An asparagine in a loop just beyond a helix is the most distinctive residue of this site on L-rhamnose mutarotase from Hyphomicrobiales. Its amide can both give and accept hydrogen bonds, and around it lie basic side chains, aromatic rings and accessible backbone. The binder is a helical minibinder of 68 residues. All structures and binding outcomes here are computed, not measured.

Target sequence: MPRHAWVLEVRPGFEDEYKRRHDEIWPELVEEIRRAGQRNYAVFRHGLTLFGTFECDDIEKVYAVMKDSEVFKRWGAFNANIMKAEINPETGYPYLLPKAWELEG

Starting binder: SDKLYKAMIYISNNDDAYDKLMENEDFADKFIGLDVSSPDATEKMKEIIEEAKDDLDPEVVETLLDIL

Predicted complex (target, then binder):
Amino acid sequence: MPRHAWVLEVRPGFEDEYKRRHDEIWPELVEEIRRAGQRNYAVFRHGLTLFGTFECDDIEKVYAVMKDSEVFKRWGAFNANIMKAEINPETGYPYLLPKAWELEG
Amino acid sequence: SDKLYKAMIYISNNDDAYDKLMENEDFADKFIGLDVSSPDATEKMKEIIEEAKDDLDPEVVETLLDIL
């Protein structure tokens, strides 16, 4: 299952608030993540930088599900006051990072 | 709504706009406390902007009110 990553930022002073909001993630957003086929989803933070990673078999399915998802849009709006989130207007999803290297197996 | 989403994304993706808005402590407190899941969240956002507009950057205010 291919692994993907994105990078975003939390606004200064809102690091703990980001965690609180994600600890209380909406069940309907979890359903959208699963419907999109995303697995092993985690977000790491270093300073203000957020690194999100997930696995999926079909990235185009992730884009299609999330582009039409009112839940995902509302989640984005909900967090916009504490984050800098660069969204690709073609997909409605964050830009994915190029994979620099991966150990096979 | 799409209008609130677009306004929030404009602010989120624009460091200059975000910084200018958050310099106003009264606006910042109300903006951080905004319940975007509320049925009247768009109207509340407009009210927060209108209440503070004389103390906010006029181009940022104009852009937000045009979106909303």

The asparagine is the target's Asn81, and the binder's second and third helices meet it. The binder's first helix runs past the target's Lys73, Ala77 and Ala80 toward the loop holding Met83 and Ala85. Each design is made from, and compared with, the best so far, called the reference. Edited residues always belong to the binder, and the partners they touch belong to the target.

The first design has alanine in place of Ser12 and phenylalanine in place of Tyr18. Ser12 rests on Ala80 and hydrogen-bonds to the backbone of Met83 and Ala85, while its own backbone bonds to Arg11. Tyr18 lies against Arg11 and bonds to the backbone of Asn81. This variant is predicted to bind far worse, and no reliable pose emerges. Each edit removes a hydroxyl, so lost hydrogen bonds are the likely cause, though the blame cannot be divided.

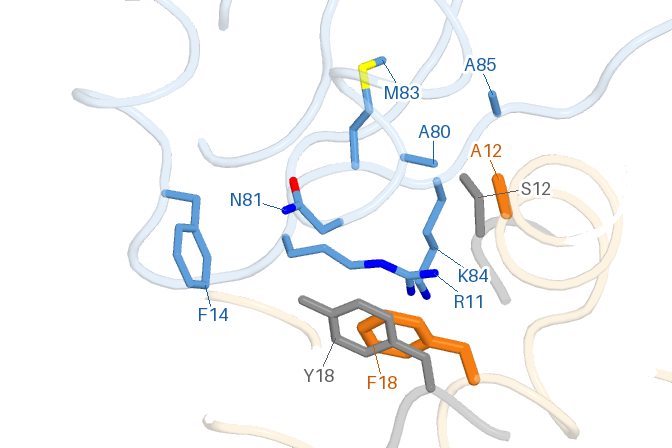
Alanine in place of Ser12 and phenylalanine in place of Tyr18 near Arg11, Asn81 and Met83, with old side chains gray, new ones orange and target residues blue. Throughout, dashed lines are the polar contacts of just the one model drawn; the text follows the consensus of the predictions, so the two can differ.

Next come leucine in place of Phe31 and glutamate in place of Lys44. Phe31 touches Asn81 and bonds to it through the binder's backbone; Lys44 has no lasting contact. With these edits, the reference is outperformed in the prediction, and both are carried forward. Leu31 keeps the same contacts and Glu44 stays off the interface. Met8 now reaches Asn81, while Asn13 loses its bond to Glu86. These small shifts do not reveal which edit helps.

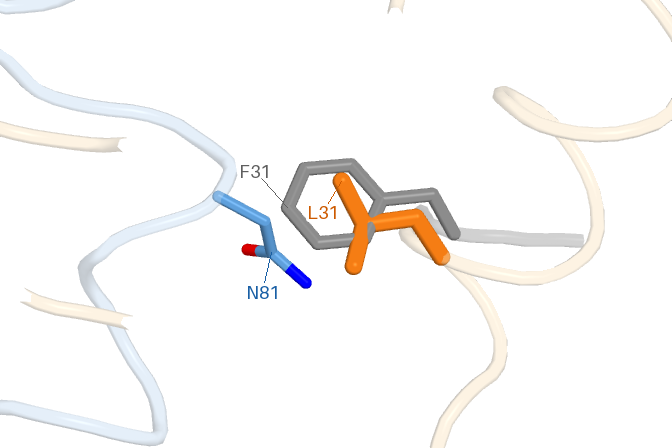
Leucine in place of Phe31, beside Asn81.

Another design puts serine in place of Asp15 and aspartate in place of Ser37. Asp15 forms salt bridges with Arg11 and Lys84, whereas Ser37 only grazes Trp26 and Arg74. Predicted binding deteriorates sharply, and the complex cannot be modelled with confidence. Removing a negative charge from between basic side chains is a plausible cause, although Asp37 may contribute.

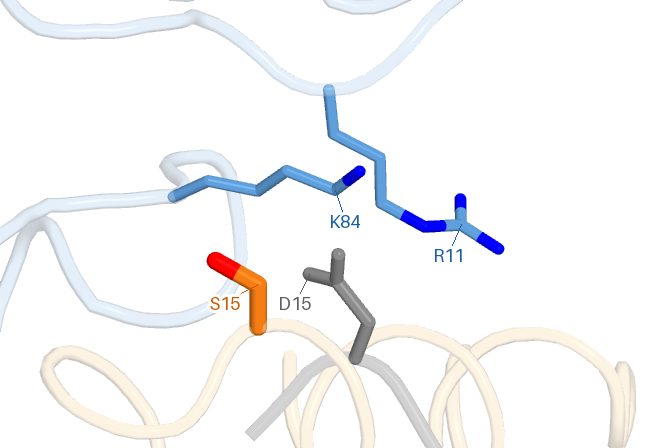
Serine in place of Asp15, with Arg11 and Lys84.

Isoleucine in place of Leu21 alters a second-helix residue that makes no sustained contact with the target. The computed verdict is strongly stabilizing for binding, and this design becomes the reference. Ile21 also stays clear of the target, but Ile9 now meets Ile87 and a backbone bond from Ile32 to Asn81 registers, while Asp15 stops packing against Lys84. The differently branched side chain may adjust how the binder's helices sit together, an indirect effect that the contacts cannot confirm.

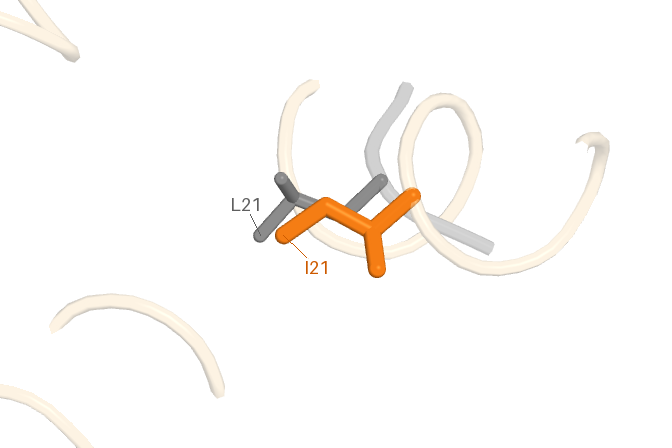
Isoleucine in place of Leu21, with no target residue near enough to draw.

Phenylalanine in place of Met8 changes a side chain that lies across Ala77, Ala80 and Asn81. The binder bearing it falls far short of the reference in predicted binding. Phe8 keeps the alanines but misses Asn81. Met22 and Ile32 also leave Phe14, and Leu31 loses its backbone bond to Asn81. A rigid ring probably follows this surface less well than flexible methionine, displacing the neighbouring helices.

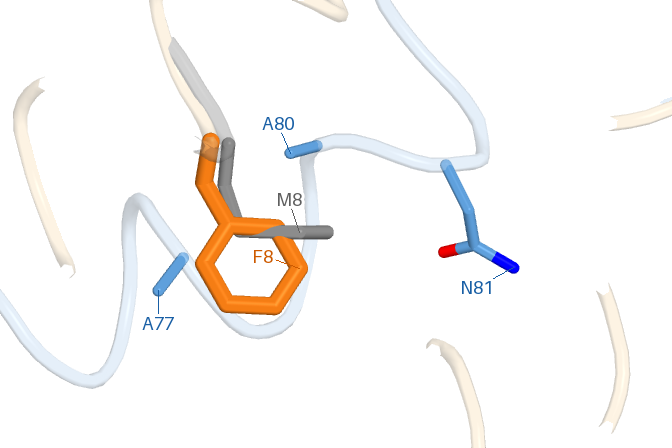
Phenylalanine in place of Met8, with Ala77, Ala80 and Asn81.

Glutamate in place of Ser12 is paired with isoleucine in place of Met22. The serine bonds to the target's loop backbone, and the methionine rests on Phe14. Against the reference, this variant is at a large predicted disadvantage, with no dependable pose. Glutamate is probably too long for the serine's niche and cannot donate a hydrogen bond as a hydroxyl does. Shortening residue 22 may add to the loss.

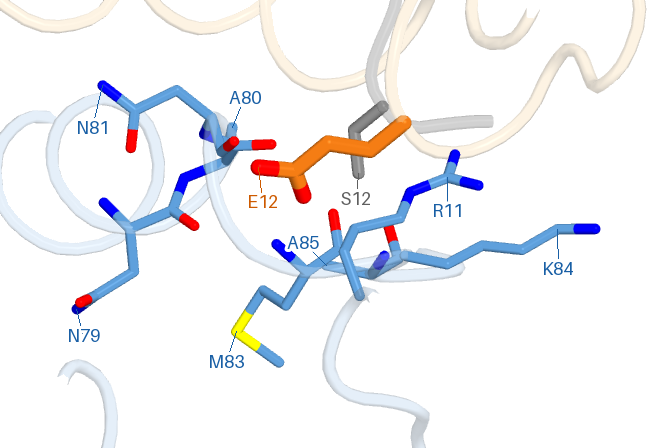
Glutamate in place of Ser12, laid onto the reference pose near Arg11, Ala80, Met83 and Ala85.

Serine in place of Tyr18 comes with proline in place of Ser37. In the reference, Tyr18 lies against Arg11 and Asn81 and bonds to the latter's backbone, and Ser37 hydrogen-bonds to Arg74. The variant is expected to bind much more weakly, and its placement is uncertain. Serine offers a hydroxyl but presumably lacks the reach to deliver it, while proline removes the other hydroxyl and constrains the binder's loop.

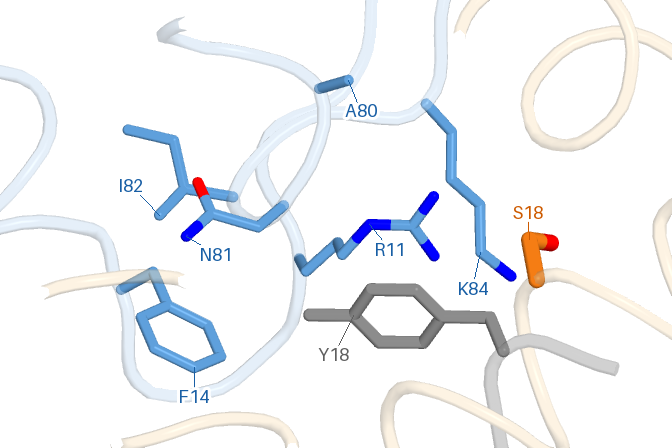
Serine in place of Tyr18, near Arg11, Phe14 and Asn81.

Lysine in place of Asp15 reverses the charge that pairs with Arg11 and Lys84. With this edit, the reference remains by far the better predicted binder, and the variant finds no convincing pose. As a lone change, it shows that position 15 matters in its own right. The likely reason is that attraction to the basic pair gives way to repulsion.

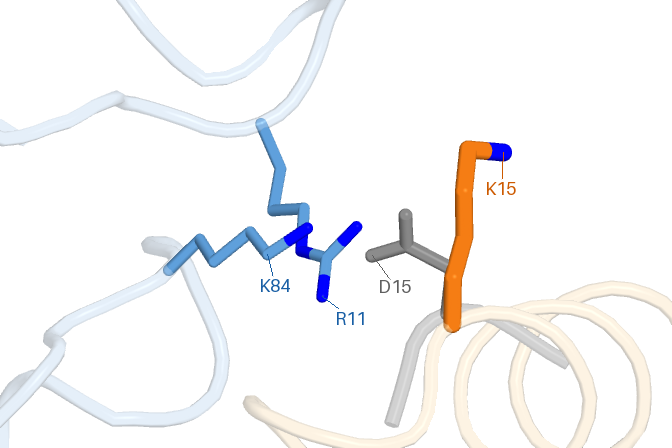
Lysine in place of Asp15, laid onto the reference pose beside Arg11 and Lys84.

A further design has glutamate in place of Asp2, the salt-bridge partner of Lys73, and tryptophan in place of Tyr18, which spans Arg11 and Asn81. Modelled binding drops steeply. Glu2 preserves the salt bridge and also packs along Lys73. Trp18 touches Arg11 and Phe14 but loses Asn81, hydrogen bond included. That makes tryptophan the likelier culprit and suggests that aromatic bulk cannot substitute for a well-placed hydroxyl.

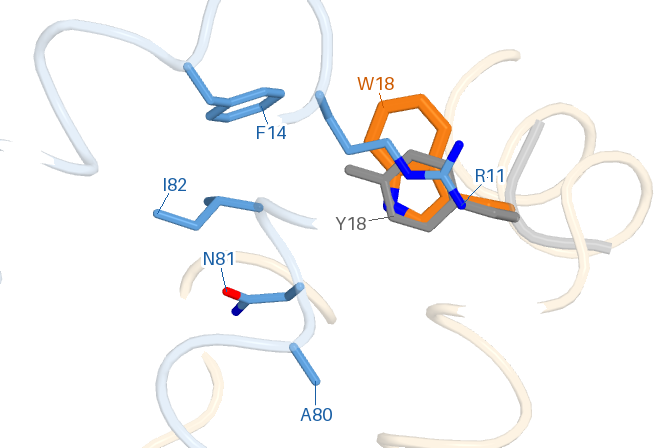
Tryptophan in place of Tyr18, with Arg11, Phe14 and Asn81.

Phenylalanine in place of Leu31 restores the starting residue, and asparagine in place of Ser37 accompanies it. Leu31 by now meets Asn81 only through a backbone bond, and Ser37 bonds to Arg74. The pair is computed to stabilize binding, and both edits pass into the reference. Phe31 adds packing against Asn81. Asn37 keeps the bond to Arg74 and reaches Trp26, as Val36 now does too. Fuller coverage may explain the gain, but neither edit is isolated. Both leucine and phenylalanine at position 31 have now appeared in improved designs, so neither is clearly preferred.

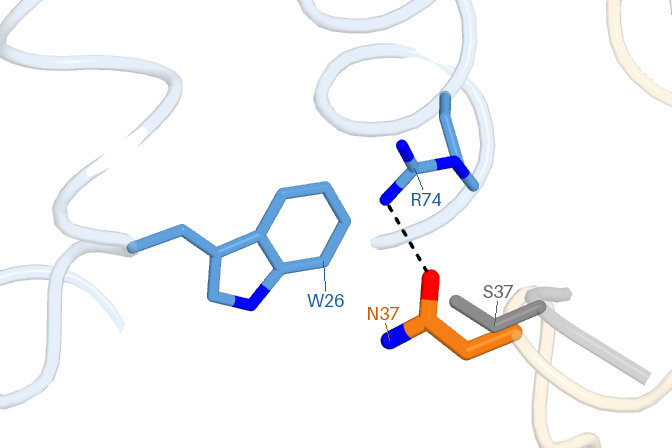
Asparagine in place of Ser37, with Trp26 and Arg74.

Phenylalanine in place of Tyr5, which leans on Lys73, is combined with isoleucine in place of Tyr18, the partner of Arg11 and Asn81. The binder bearing both greatly underperforms the reference in the prediction and has no trustworthy pose. Isoleucine supplies neither ring nor hydroxyl at position 18, which could account for the loss. The effect of Phe5 remains unresolved.

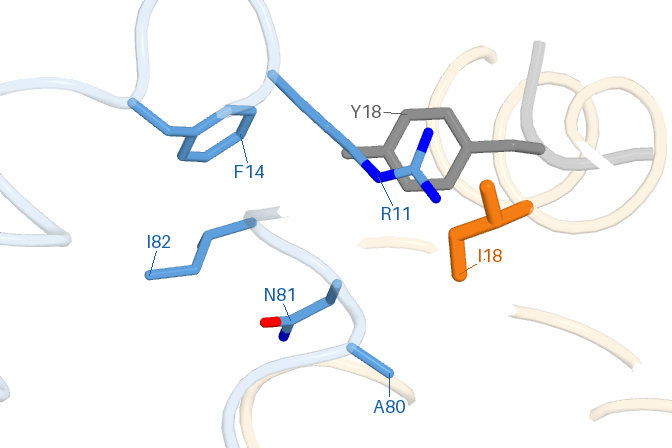
Isoleucine in place of Tyr18, near Arg11, Phe14 and Asn81.

Leucine in place of Met8 and alanine in place of Val36 both shorten nonpolar side chains. Met8 covers Ala77, Ala80 and Asn81, and Val36 touches Trp26, Ala77 and Phe78. The predicted advantage lies heavily with the reference. Each new residue retains only Ala77. Ile9 also parts from Ile87, and Ser12 loses its bonds to Met83 and Ala85. Poorer filling around the target's helix seems to loosen the adjacent polar contacts.

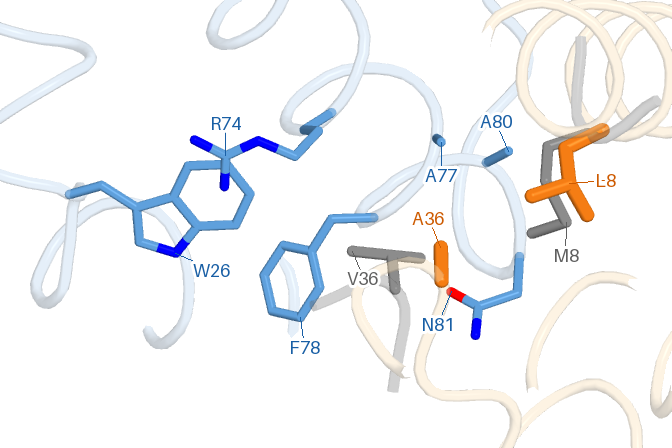
Alanine in place of Val36 and leucine in place of Met8, with Trp26, Ala77, Phe78, Ala80 and Asn81.

Serine in place of Asp15 and isoleucine in place of Tyr18 appear together. Both old residues engage Arg11, with Asp15 also holding Lys84 and Tyr18 holding Asn81. This design is predicted to bind far less well, and no secure pose is found. The second helix probably loses its main means of attachment, consistent with the earlier designs containing either edit.

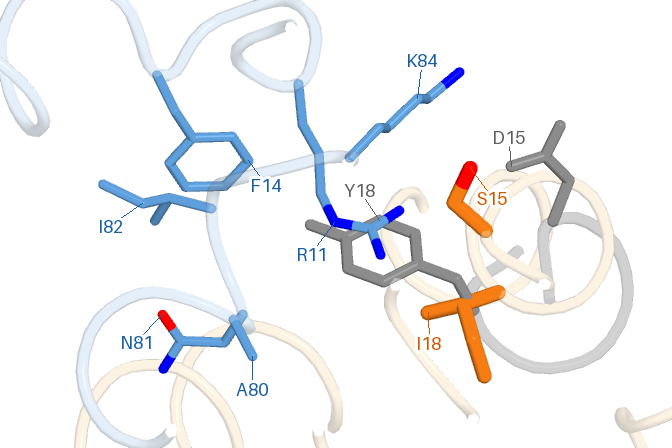
Serine in place of Asp15 and isoleucine in place of Tyr18, near Arg11, Asn81 and Lys84.

Phenylalanine in place of Asp15 is joined by methionine in place of Ile32. Asp15 pairs with Arg11 and Lys84; Ile32 contacts Phe14 and Asn81, bonding to the latter through its own backbone. These edits leave the reference far ahead in computed binding, and the variant's position is unresolved. Loss of the acid again offers an explanation, so little can be concluded about Met32.

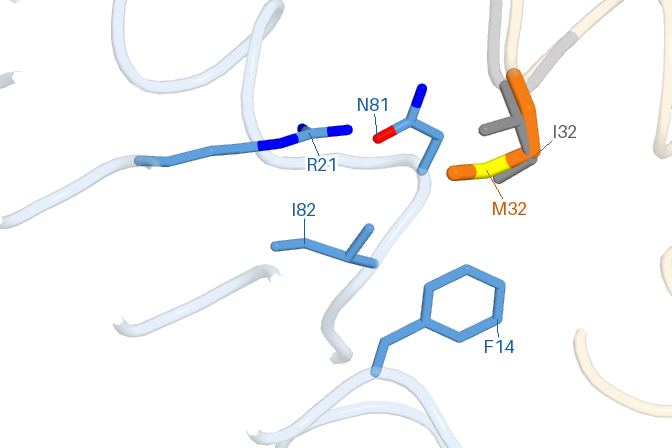
Methionine in place of Ile32, near Phe14, Arg21 and Asn81.

Glycine in place of Asp2 and leucine in place of Tyr5 change the residues that hold Lys73, by charge and by packing respectively. Predicted binding declines markedly. Gly2 makes no lasting contact, although Leu5 touches Lys73, Arg74 and Ala77, and Asn37 packs against Arg74. Meanwhile Ile9 leaves Ile87, Ser12 loses its bond to Met83, and Val36 leaves Trp26. The first helix may shift without its salt bridge and ring, and the new contacts do not compensate.

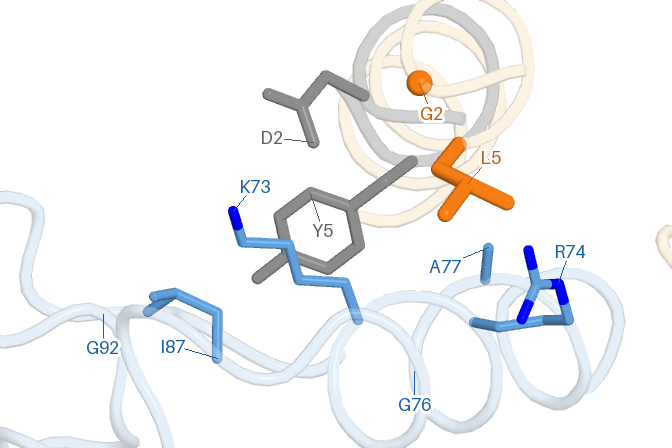
Leucine in place of Tyr5 and glycine in place of Asp2, with Lys73, Arg74 and Ala77.

Tryptophan in place of Tyr5 comes with tyrosine in place of Asn37. Tyr5 rests on Lys73, while Asn37 touches Trp26 and bonds to Arg74. The modelled effect is strongly destabilizing for binding. Trp5 adds Ala77, and Tyr37 keeps Trp26 but loses the Arg74 bond. Ile9 separates from Ile87, and Asp2 sits near the like-charged Glu70. The larger rings may push the binder out of register, though their separate effects are unknown.

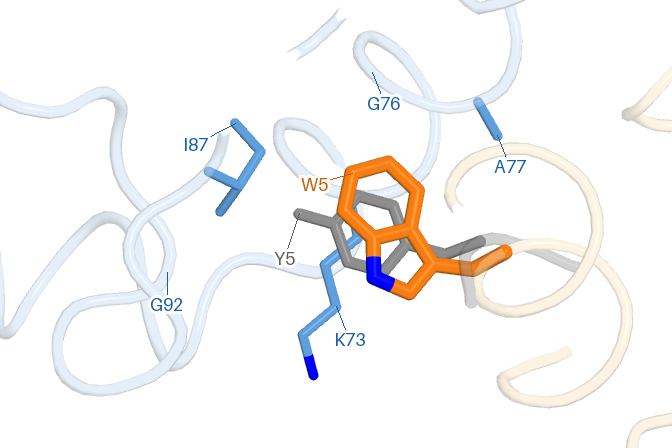
Tryptophan in place of Tyr5, near Lys73, Ala77 and Ile87.

The best design overall has isoleucine in place of Leu21, asparagine in place of Ser37 and glutamate in place of Lys44, with Phe31 restored. It is predicted to bind far better than the starting binder, and its interface is modelled with confidence.

Final binder: SDKLYKAMIYISNNDDAYDKIMENEDFADKFIGLDVNSPDATEEMKEIIEEAKDDLDPEVVETLLDIL

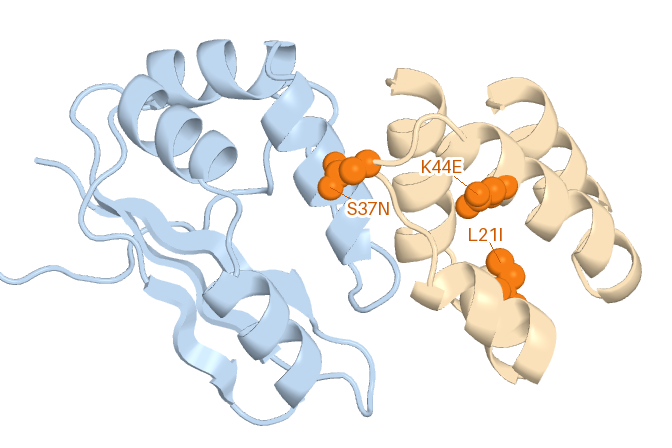
The final complex, with the target pale blue, the binder pale orange and side chains that differ from the start as orange spheres.

For this target, the predictions favor an acid at binder position 15 facing Arg11 and Lys84, and flexible methionine at 8 across Ala77, Ala80 and Asn81. Isoleucine at 21 is favored over leucine, although it lies outside the interface. Edits made in pairs suggest keeping a small hydroxyl side chain at 12 and tyrosine at 18, both bonding to the target's backbone. They also support an acid at 2 and tyrosine at 5 beside Lys73, valine at 36 against Trp26 and Phe78, and a compact polar residue at 37 for Arg74. Nonpolar residues at 9, 22, 31 and 32 complete the modelled surface, the last two presenting their backbone to Asn81. The predictions argue against a positive charge at 15, a rigid ring at 8, and extra bulk that comes at the cost of a hydrogen bond.